# A minibinder against ribosomal RNA small subunit methyltransferase G

A tryptophan, flanked by other nonpolar side chains, marks a largely helical site on ribosomal RNA small subunit methyltransferase G. Here a 64-residue minibinder is altered at that site. All structures and effects described are computational predictions of the interface, not measurements.

Target: MTLEEFIQALAQVGIQLSQQQIDQFDRYYQRLIDENQKVNLTAITDRKEVYLKHFFDSLTVLWQEPFDHYQMKLCDVGAGAGFPGIPLKLIHPEIELTIVDSLNKRINFLHQVQEDLGLQGLHLVHGRAEDVGQNPAYRGQFDLVTARAVASLDILAEYCLPLVRKGGYFIALKGGHQQTQEEVAAGQVAIKTLGGKLEGVQCYHLPHQAGERSLVKVQKTLDTPNKYPRKAGKPSKQPIH

Starting binder: MTAQEFIEYLKRLAKVDPERAYKARFEWAVNNPGEPLTPEQAEEMPELRREIRRRMREARRRRR

Co-folded model of the target and the binder:
Amino acid sequence: MTLEEFIQALAQVGIQLSQQQIDQFDRYYQRLIDENQKVNLTAITDRKEVYLKHFFDSLTVLWQEPFDHYQMKLCDVGAGAGFPGIPLKLIHPEIELTIVDSLNKRINFLHQVQEDLGLQGLHLVHGRAEDVGQNPAYRGQFDLVTARAVASLDILAEYCLPLVRKGGYFIALKGGHQQTQEEVAAGQVAIKTLGGKLEGVQCYHLPHQAGERSLVKVQKTLDTPNKYPRKAGKPSKQPIH
Amino acid sequence: MTAQEFIEYLKRLAKVDPERAYKARFEWAVNNPGEPLTPEQAEEMPELRREIRRRMREARRRRR
């Protein structure tokens, strides 16, 4: 996806990028490539592929979730190089974004992105999702929690749902449609236990035959029991079943 | 389907099923990333997006 295609795709959904936003995406790309040589942040470094598989892919979250406004608290769990959180923040600067990542090198990279792009209302948390989800400063505080990580849905649910305020949403960015359906089936007990209700799964294909994508949307309908998230490491070793 | 035909479809759909209209924008964008908008169409789309979102809020309140 070229920059021009990216601009046109956003225009088709009713988002006209300002010149400042266009420059921010370009500077974000450049910082990502420069730092990726020192720290392995992503396997995808081609400009057209980054604009498609990172930037455009990240923005699909907002196109399927219609908020009344974007003056909201968003938490991105395990964001790595800042996906989907940073692209969402660029489109809607009024989002109050918190990024949680356990790797200090990734957090340091995101500080550089914050400086380069001049971002306000970005909060970078170096920590384990399990610990952050027990911290009263973050627990139950977010209108939306996102995750684009390799962990299965049952594990992501334990990381993310404790952070979601009652009436808010957890959205997981997944790949293949069949594997996502299997993860949803296996994750139903975890979602219910954590106070969530599955609202839907949206399946689509990225442009240019870049693969299948699935968005899993979970509403927080009940408070999460105080014992969740469990101690760091426990969710990945023994997912709720 | 042309971009103009799609815009007219969205306007009709927004009146009867605004949640479907909101998703249809995304589906068009992923299936037609190279379809250019005229400057006039590009300026129209933000207002149409706001109108769809307004109708969605109204529909959600009626369900409560």

The binder's second helix lies against the target's Val13, Phe56 and Trp63, the following loop passes target Gln12, and the third helix reaches target Pro66 and Asp68. Each mutant is made from, and compared with, the best binder so far, called the template.

## Arg25Gln/Phe26Val/Pro36Leu/Met45Leu

Against the template, this mutant loses heavily on predicted binding. No reliable complex emerges. In the template, Arg25 hydrogen-bonds to the backbone of target Val13, and Phe26 rests on target Thr60, Trp63, Gln64 and Tyr204, while Pro36 and Met45 are peripheral. Losing the ring may be costly, but the changes cannot be separated.

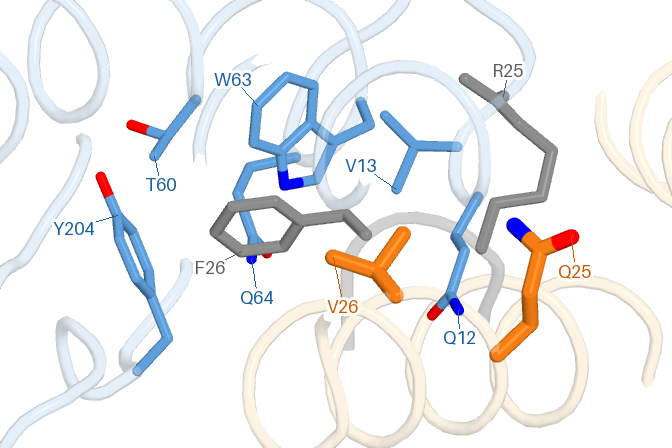
Phe26Val and Arg25Gln near target Val13, Trp63 and Tyr204, with old side chains gray, new ones orange and target residues blue. Only one of the repeated predictions is pictured each time, with dashes for its possible hydrogen bonds; the text goes by what most predictions agree on, which may be fewer bonds.

## Leu37Lys

Owing to Leu37Lys, the predicted complex weakens sharply. Leucine lies against target Ala11 and Gln12, whereas the lysine mutant finds no dependable placement. This spot probably needs a nonpolar side chain and offers a charge no compensation.

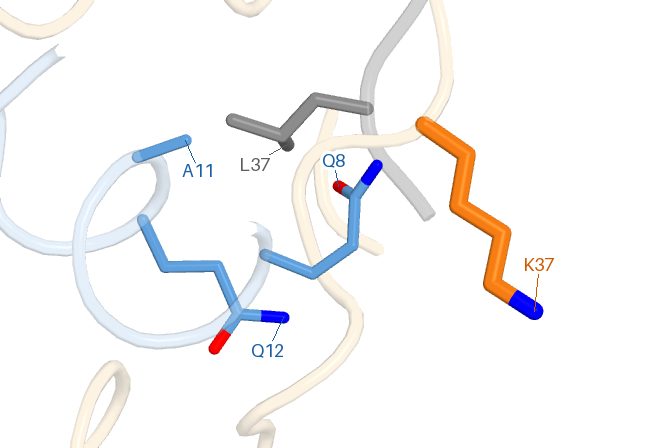
Leu37Lys, laid onto the template's pose, beside target Gln8, Ala11 and Gln12.

## Arg25Met

If the binder carries Arg25Met, it is expected to bind much more strongly. Methionine gives up the hydrogen bond to target Val13 but still leans on that residue. Binder Pro33 gains a backbone hydrogen bond with target Ala9, and binder Arg49 reaches target Ile15. Removing a charge beside the hydrophobic valine may let the binder settle better. This mutant becomes the template.

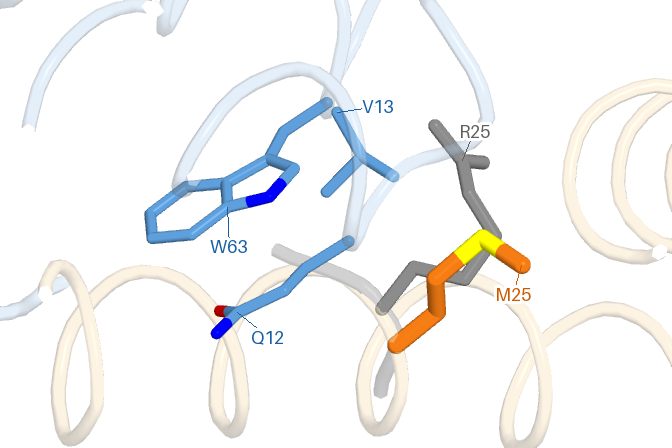
Arg25Met with target Gln12, Val13 and Trp63.

## Phe26Trp

With Phe26Trp, predicted binding improves over the template. Phenylalanine now touches target Val13, Leu62 and Trp63, and tryptophan keeps these while adding Thr60. The larger ring presumably fills this mostly nonpolar patch more completely. The change is carried forward.

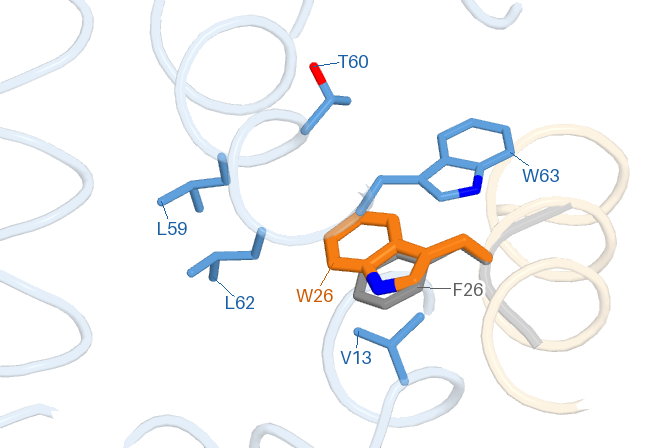
Phe26Trp among target Val13, Thr60, Leu62 and Trp63.

## Tyr22His/Trp26Phe/Pro36Leu/Arg49Tyr

The predicted affinity of this mutant falls far below the template's. His22 preserves tyrosine's hydrogen bond to the backbone of target Leu62, but not the one to Glu65. Phe26 loses target Thr60, and Tyr49 drops arginine's hydrogen bonds to target Val13 and Tyr70. Leu36 gains contact with target Gln8. The return to phenylalanine undoes the previous predicted gain, and the lost hydrogen bonds may add to the damage.

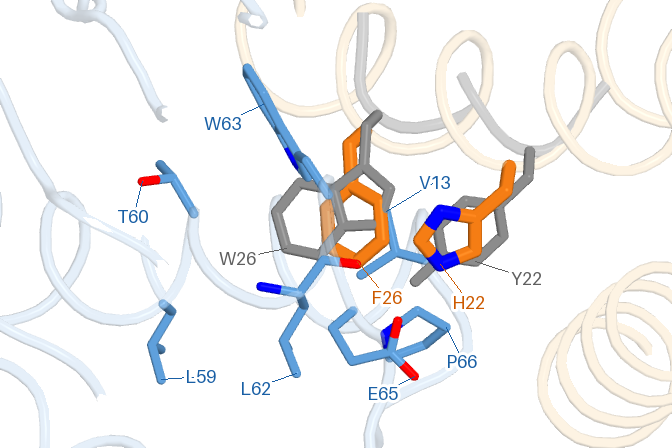
Trp26Phe and Tyr22His near target Thr60, Leu62, Trp63 and Glu65.

## Glu27Asp/Val30Phe/Glu35Leu/Arg49Lys

Set against the template, this combination is predicted to bind less well. The shorter Asp27 no longer reaches target Trp63. Phe30 trades target Pro207 for Thr60 and Tyr204, while binder Trp26 loses Thr60, suggesting that the rings compete. Leu35 retains a backbone hydrogen bond to target Gln12, and Lys49 bonds to target Gly14 instead of Val13 and Tyr70. No single cause is isolated.

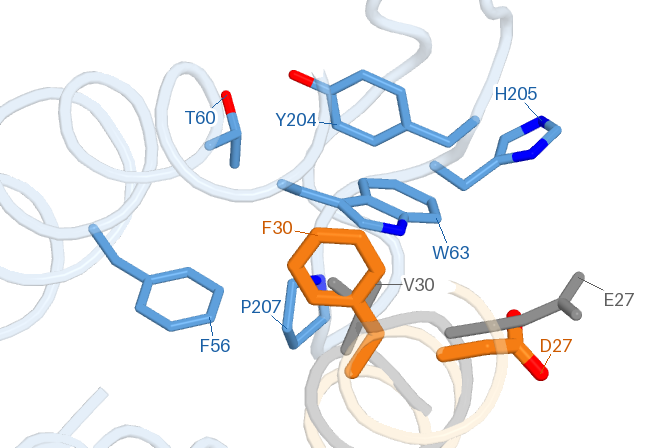
Val30Phe and Glu27Asp near target Phe56, Thr60, Trp63 and Tyr204.

## Lys23Arg/Trp26Phe/Asn32Tyr/Pro33Phe

These changes greatly weaken the modelled complex. No trustworthy arrangement remains. Lys23 is marginal in the template, but Asn32 and Pro33 make backbone hydrogen bonds with target Gln12 and Ala9, respectively. Bulky rings may distort this loop, compounding the loss of Trp26.

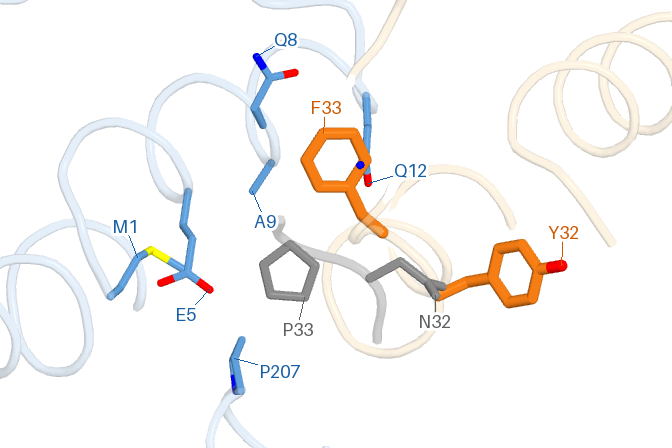
Pro33Phe and Asn32Tyr, laid onto the template's pose, near target Ala9, Gln12 and Pro207.

## Val30Asn/Ala42Phe/Glu43Asp/Arg57Lys

So altered, the binder is expected to bind far less strongly. Again the prediction yields no credible pose. In the template, Val30 nestles against target Phe56, Trp63 and Pro207, Ala42 and Glu43 lie by target Gln16, and Arg57 engages target Asp68. A polar asparagine among nonpolar rings is a plausible culprit, though it is not tested alone.

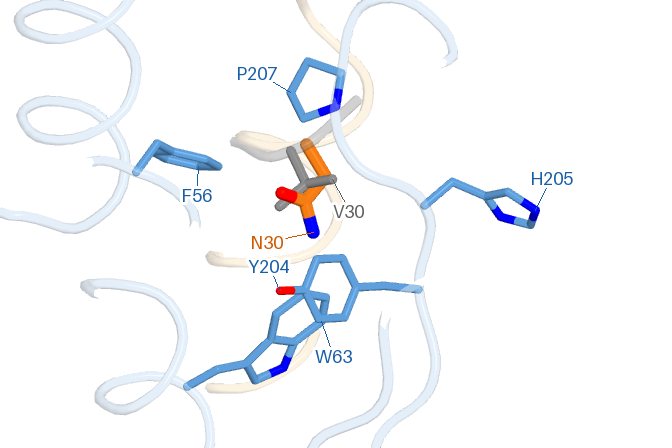
Val30Asn, laid onto the template's pose, near target Phe56, Trp63 and Pro207.

## Met45Leu

With Met45Leu, computed binding holds steady. Methionine only grazes target Ala11, Gln12 and Gly14, whereas leucine rests on Gln12. Elsewhere, binder Tyr22 exchanges target Glu65 for Pro66. This edge position seems to accept either nonpolar residue, and the template keeps methionine.

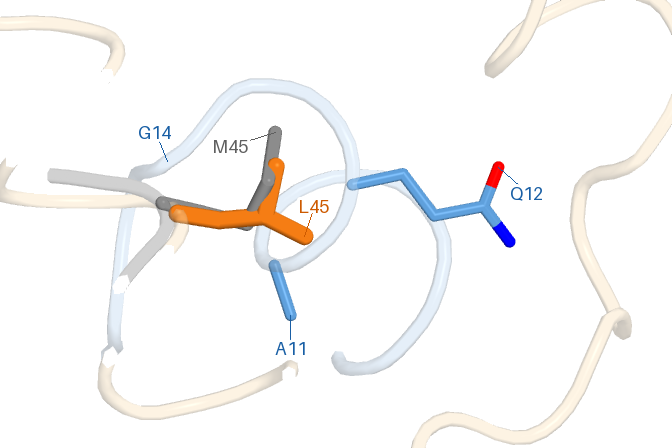
Met45Leu beside target Ala11, Gln12 and Gly14.

## Met25Ile

The predicted affinity conferred by Met25Ile trails the template's. Both side chains touch target Val13, and binder Trp26 even gains target Leu59, so the contacts do not explain the loss. Isoleucine's branching close to the backbone may fit this helical position less well.

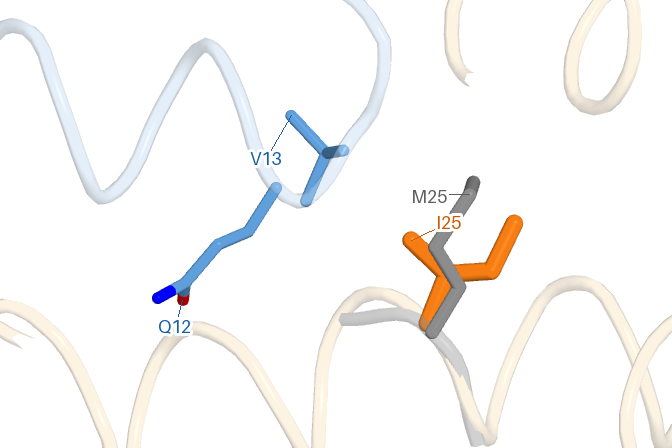
Met25Ile beside target Gln12 and Val13.

## Arg53Leu

Arg53Leu roughly ties with the template on predicted binding. Arginine's salt bridge with target Glu65 and hydrogen bond to the backbone of Phe67 give way to a nonpolar contact with Pro66. Meanwhile, binder Arg57 forms a salt bridge with target Asp68. The exchanges appear to cancel, and the template is unchanged.

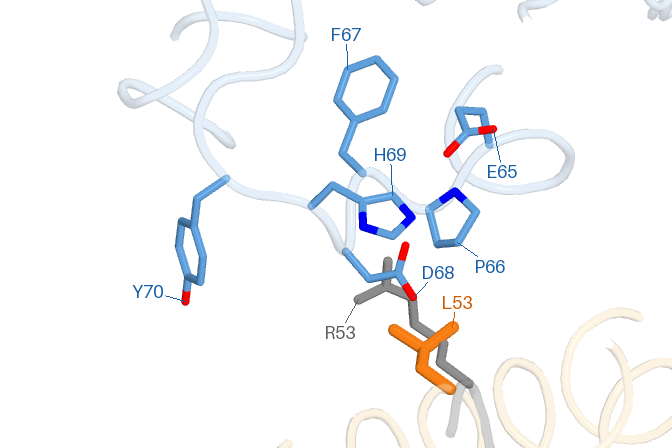
Arg53Leu near target Glu65, Pro66, Phe67 and Asp68.

## Ala42Ile

After Ala42Ile, the modelled complex is about as stable as before. A backbone hydrogen bond to target Gln16 is replaced by packing against the same residue, apparently an even trade. The template keeps alanine.

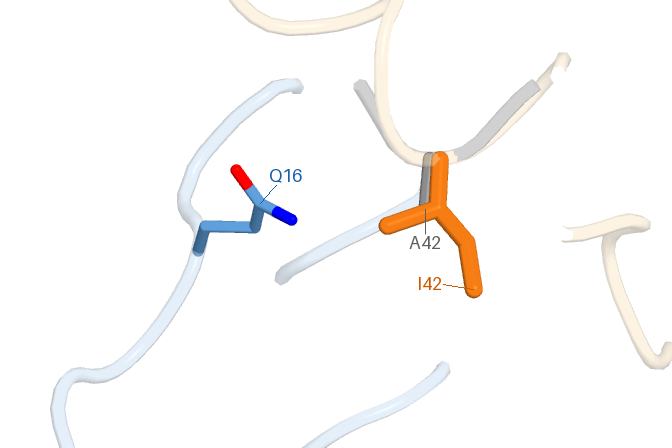
Ala42Ile beside target Gln16.

## Trp28Arg/Val30Ile/Ala42Ile/Arg53Leu

If given these changes together, the binder is predicted to bind more strongly. Ile30 keeps valine's contacts with target Phe56, Trp63 and Pro207 and extends to Tyr204. Arg28 only brushes target Gln12, on which tryptophan had rested. Ile42 meets target Gln16, and Leu53 meets target Pro66 and Asp68. Since these last two are neutral alone, the gain probably comes from Ile30, Arg28 or the combination. All four enter the template.

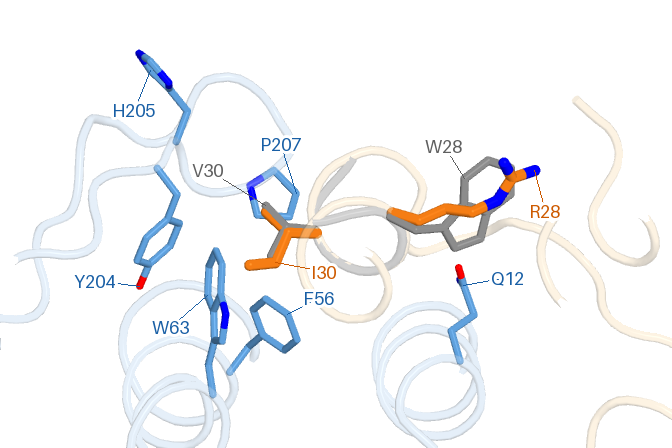
Val30Ile and Trp28Arg with target Gln12, Phe56, Trp63, Tyr204 and Pro207.

## Glu27Ile/Ile30Trp/Gly34His/Pro46Tyr

In this mutant, predicted binding deteriorates relative to the template. Ile27 loses target Trp63, Trp30 loses target Pro207, and Tyr46 merely skims target Gly14, where proline sat closely. His34 gains contact with target Glu5. As in the Phe30 mutant, a ring at position 30 accompanies the loss of Glu27, so either could be responsible.

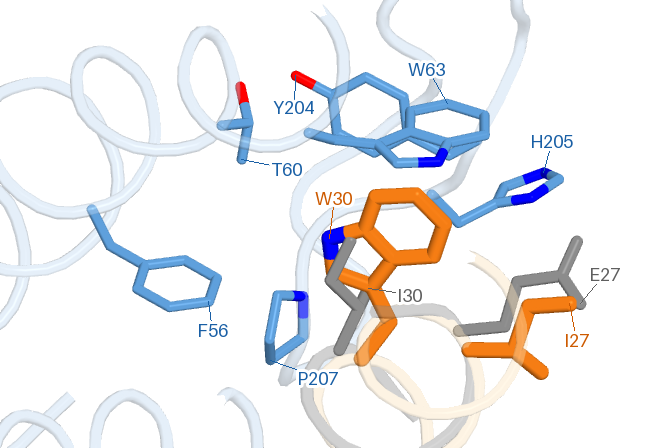
Ile30Trp and Glu27Ile near target Phe56, Trp63, Tyr204 and Pro207.

## Met25Asn/Arg28His/Pro36Leu/Pro46Gly

The expected affinity of this mutant roughly equals the template's. Asn25 still touches target Val13 and adds a hydrogen bond to the backbone of Gln12. His28 remains peripheral, Leu36 meets target Gln8, and Gly46 largely lets go of target Gly14. In this company, a small, uncharged polar residue can evidently stand in for methionine. The template stays.

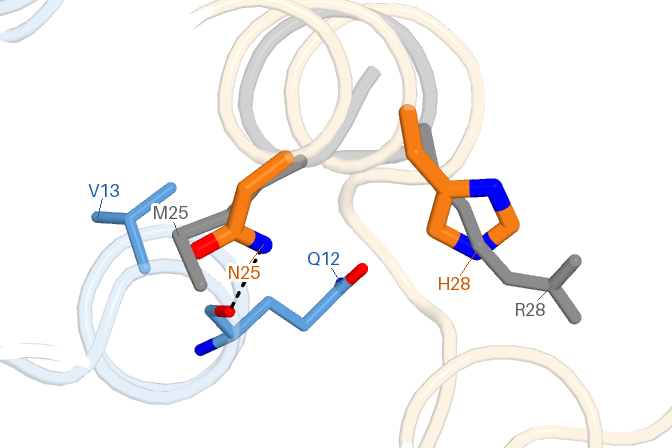
Met25Asn and Arg28His beside target Gln12 and Val13.

## Ala29Glu

Against the template, Ala29Glu is predicted to lose by a wide margin. Glutamate adds target Ala9 to alanine's contact with Gln12, and new hydrogen bonds form nearby. However, binder Tyr22 and Trp26 lose target Leu62, and binder Glu27 loses target Trp63. The larger, charged side chain probably displaces the helix from its hydrophobic seat.

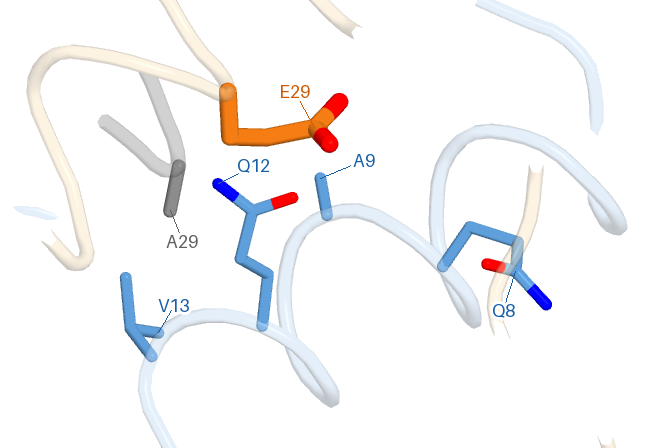
Ala29Glu among target Gln8, Ala9, Gln12 and Val13.

## The final design

The best design carries Arg25Met/Phe26Trp/Trp28Arg/Val30Ile/Ala42Ile/Arg53Leu. It is predicted to bind far better than the starting binder, with a confidently modelled interface.

Final binder: MTAQEFIEYLKRLAKVDPERAYKAMWERAINNPGEPLTPEQIEEMPELRREILRRMREARRRRR

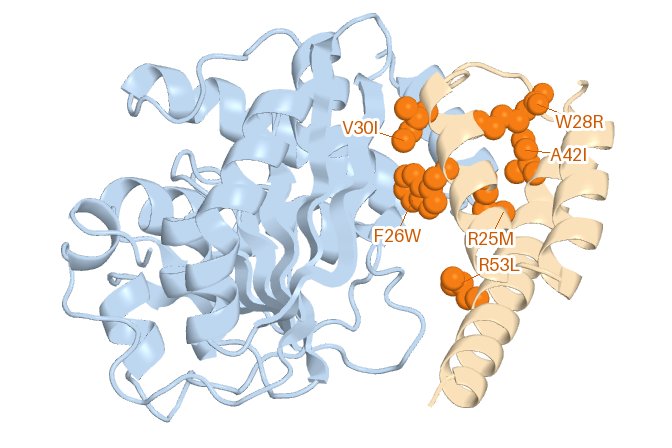
The whole final complex, with the target pale blue, the binder pale orange and side chains that differ from the start as orange spheres.

## What the target favors

The predictions favor a mainly nonpolar face on the binder's second helix. Position 26 prefers tryptophan, spanning target Val13, Thr60, Leu62 and Trp63. Position 25, beside target Val13, prefers methionine to arginine or isoleucine. Position 30 appears to suit a medium aliphatic residue against target Phe56, Trp63, Tyr204 and Pro207. Position 29 does best with the small alanine, and loop position 37 with leucine against target Ala11 and Gln12.

Around this core, the best design retains hydrogen bonds from Tyr22, Asn32, Pro33 and Arg49, along with Glu27 against target Trp63 and the salt bridge from Arg57 to target Asp68, though none of these residues is varied alone. Positions 42, 45 and 53 tolerate the aliphatic replacements tried.

The clearest things to avoid are the charges tried at positions 25, 29 and 37. With less certainty, since the evidence comes from combined changes, the predictions also disfavor aromatic or polar residues at position 30 and bulky rings at positions 32 and 33.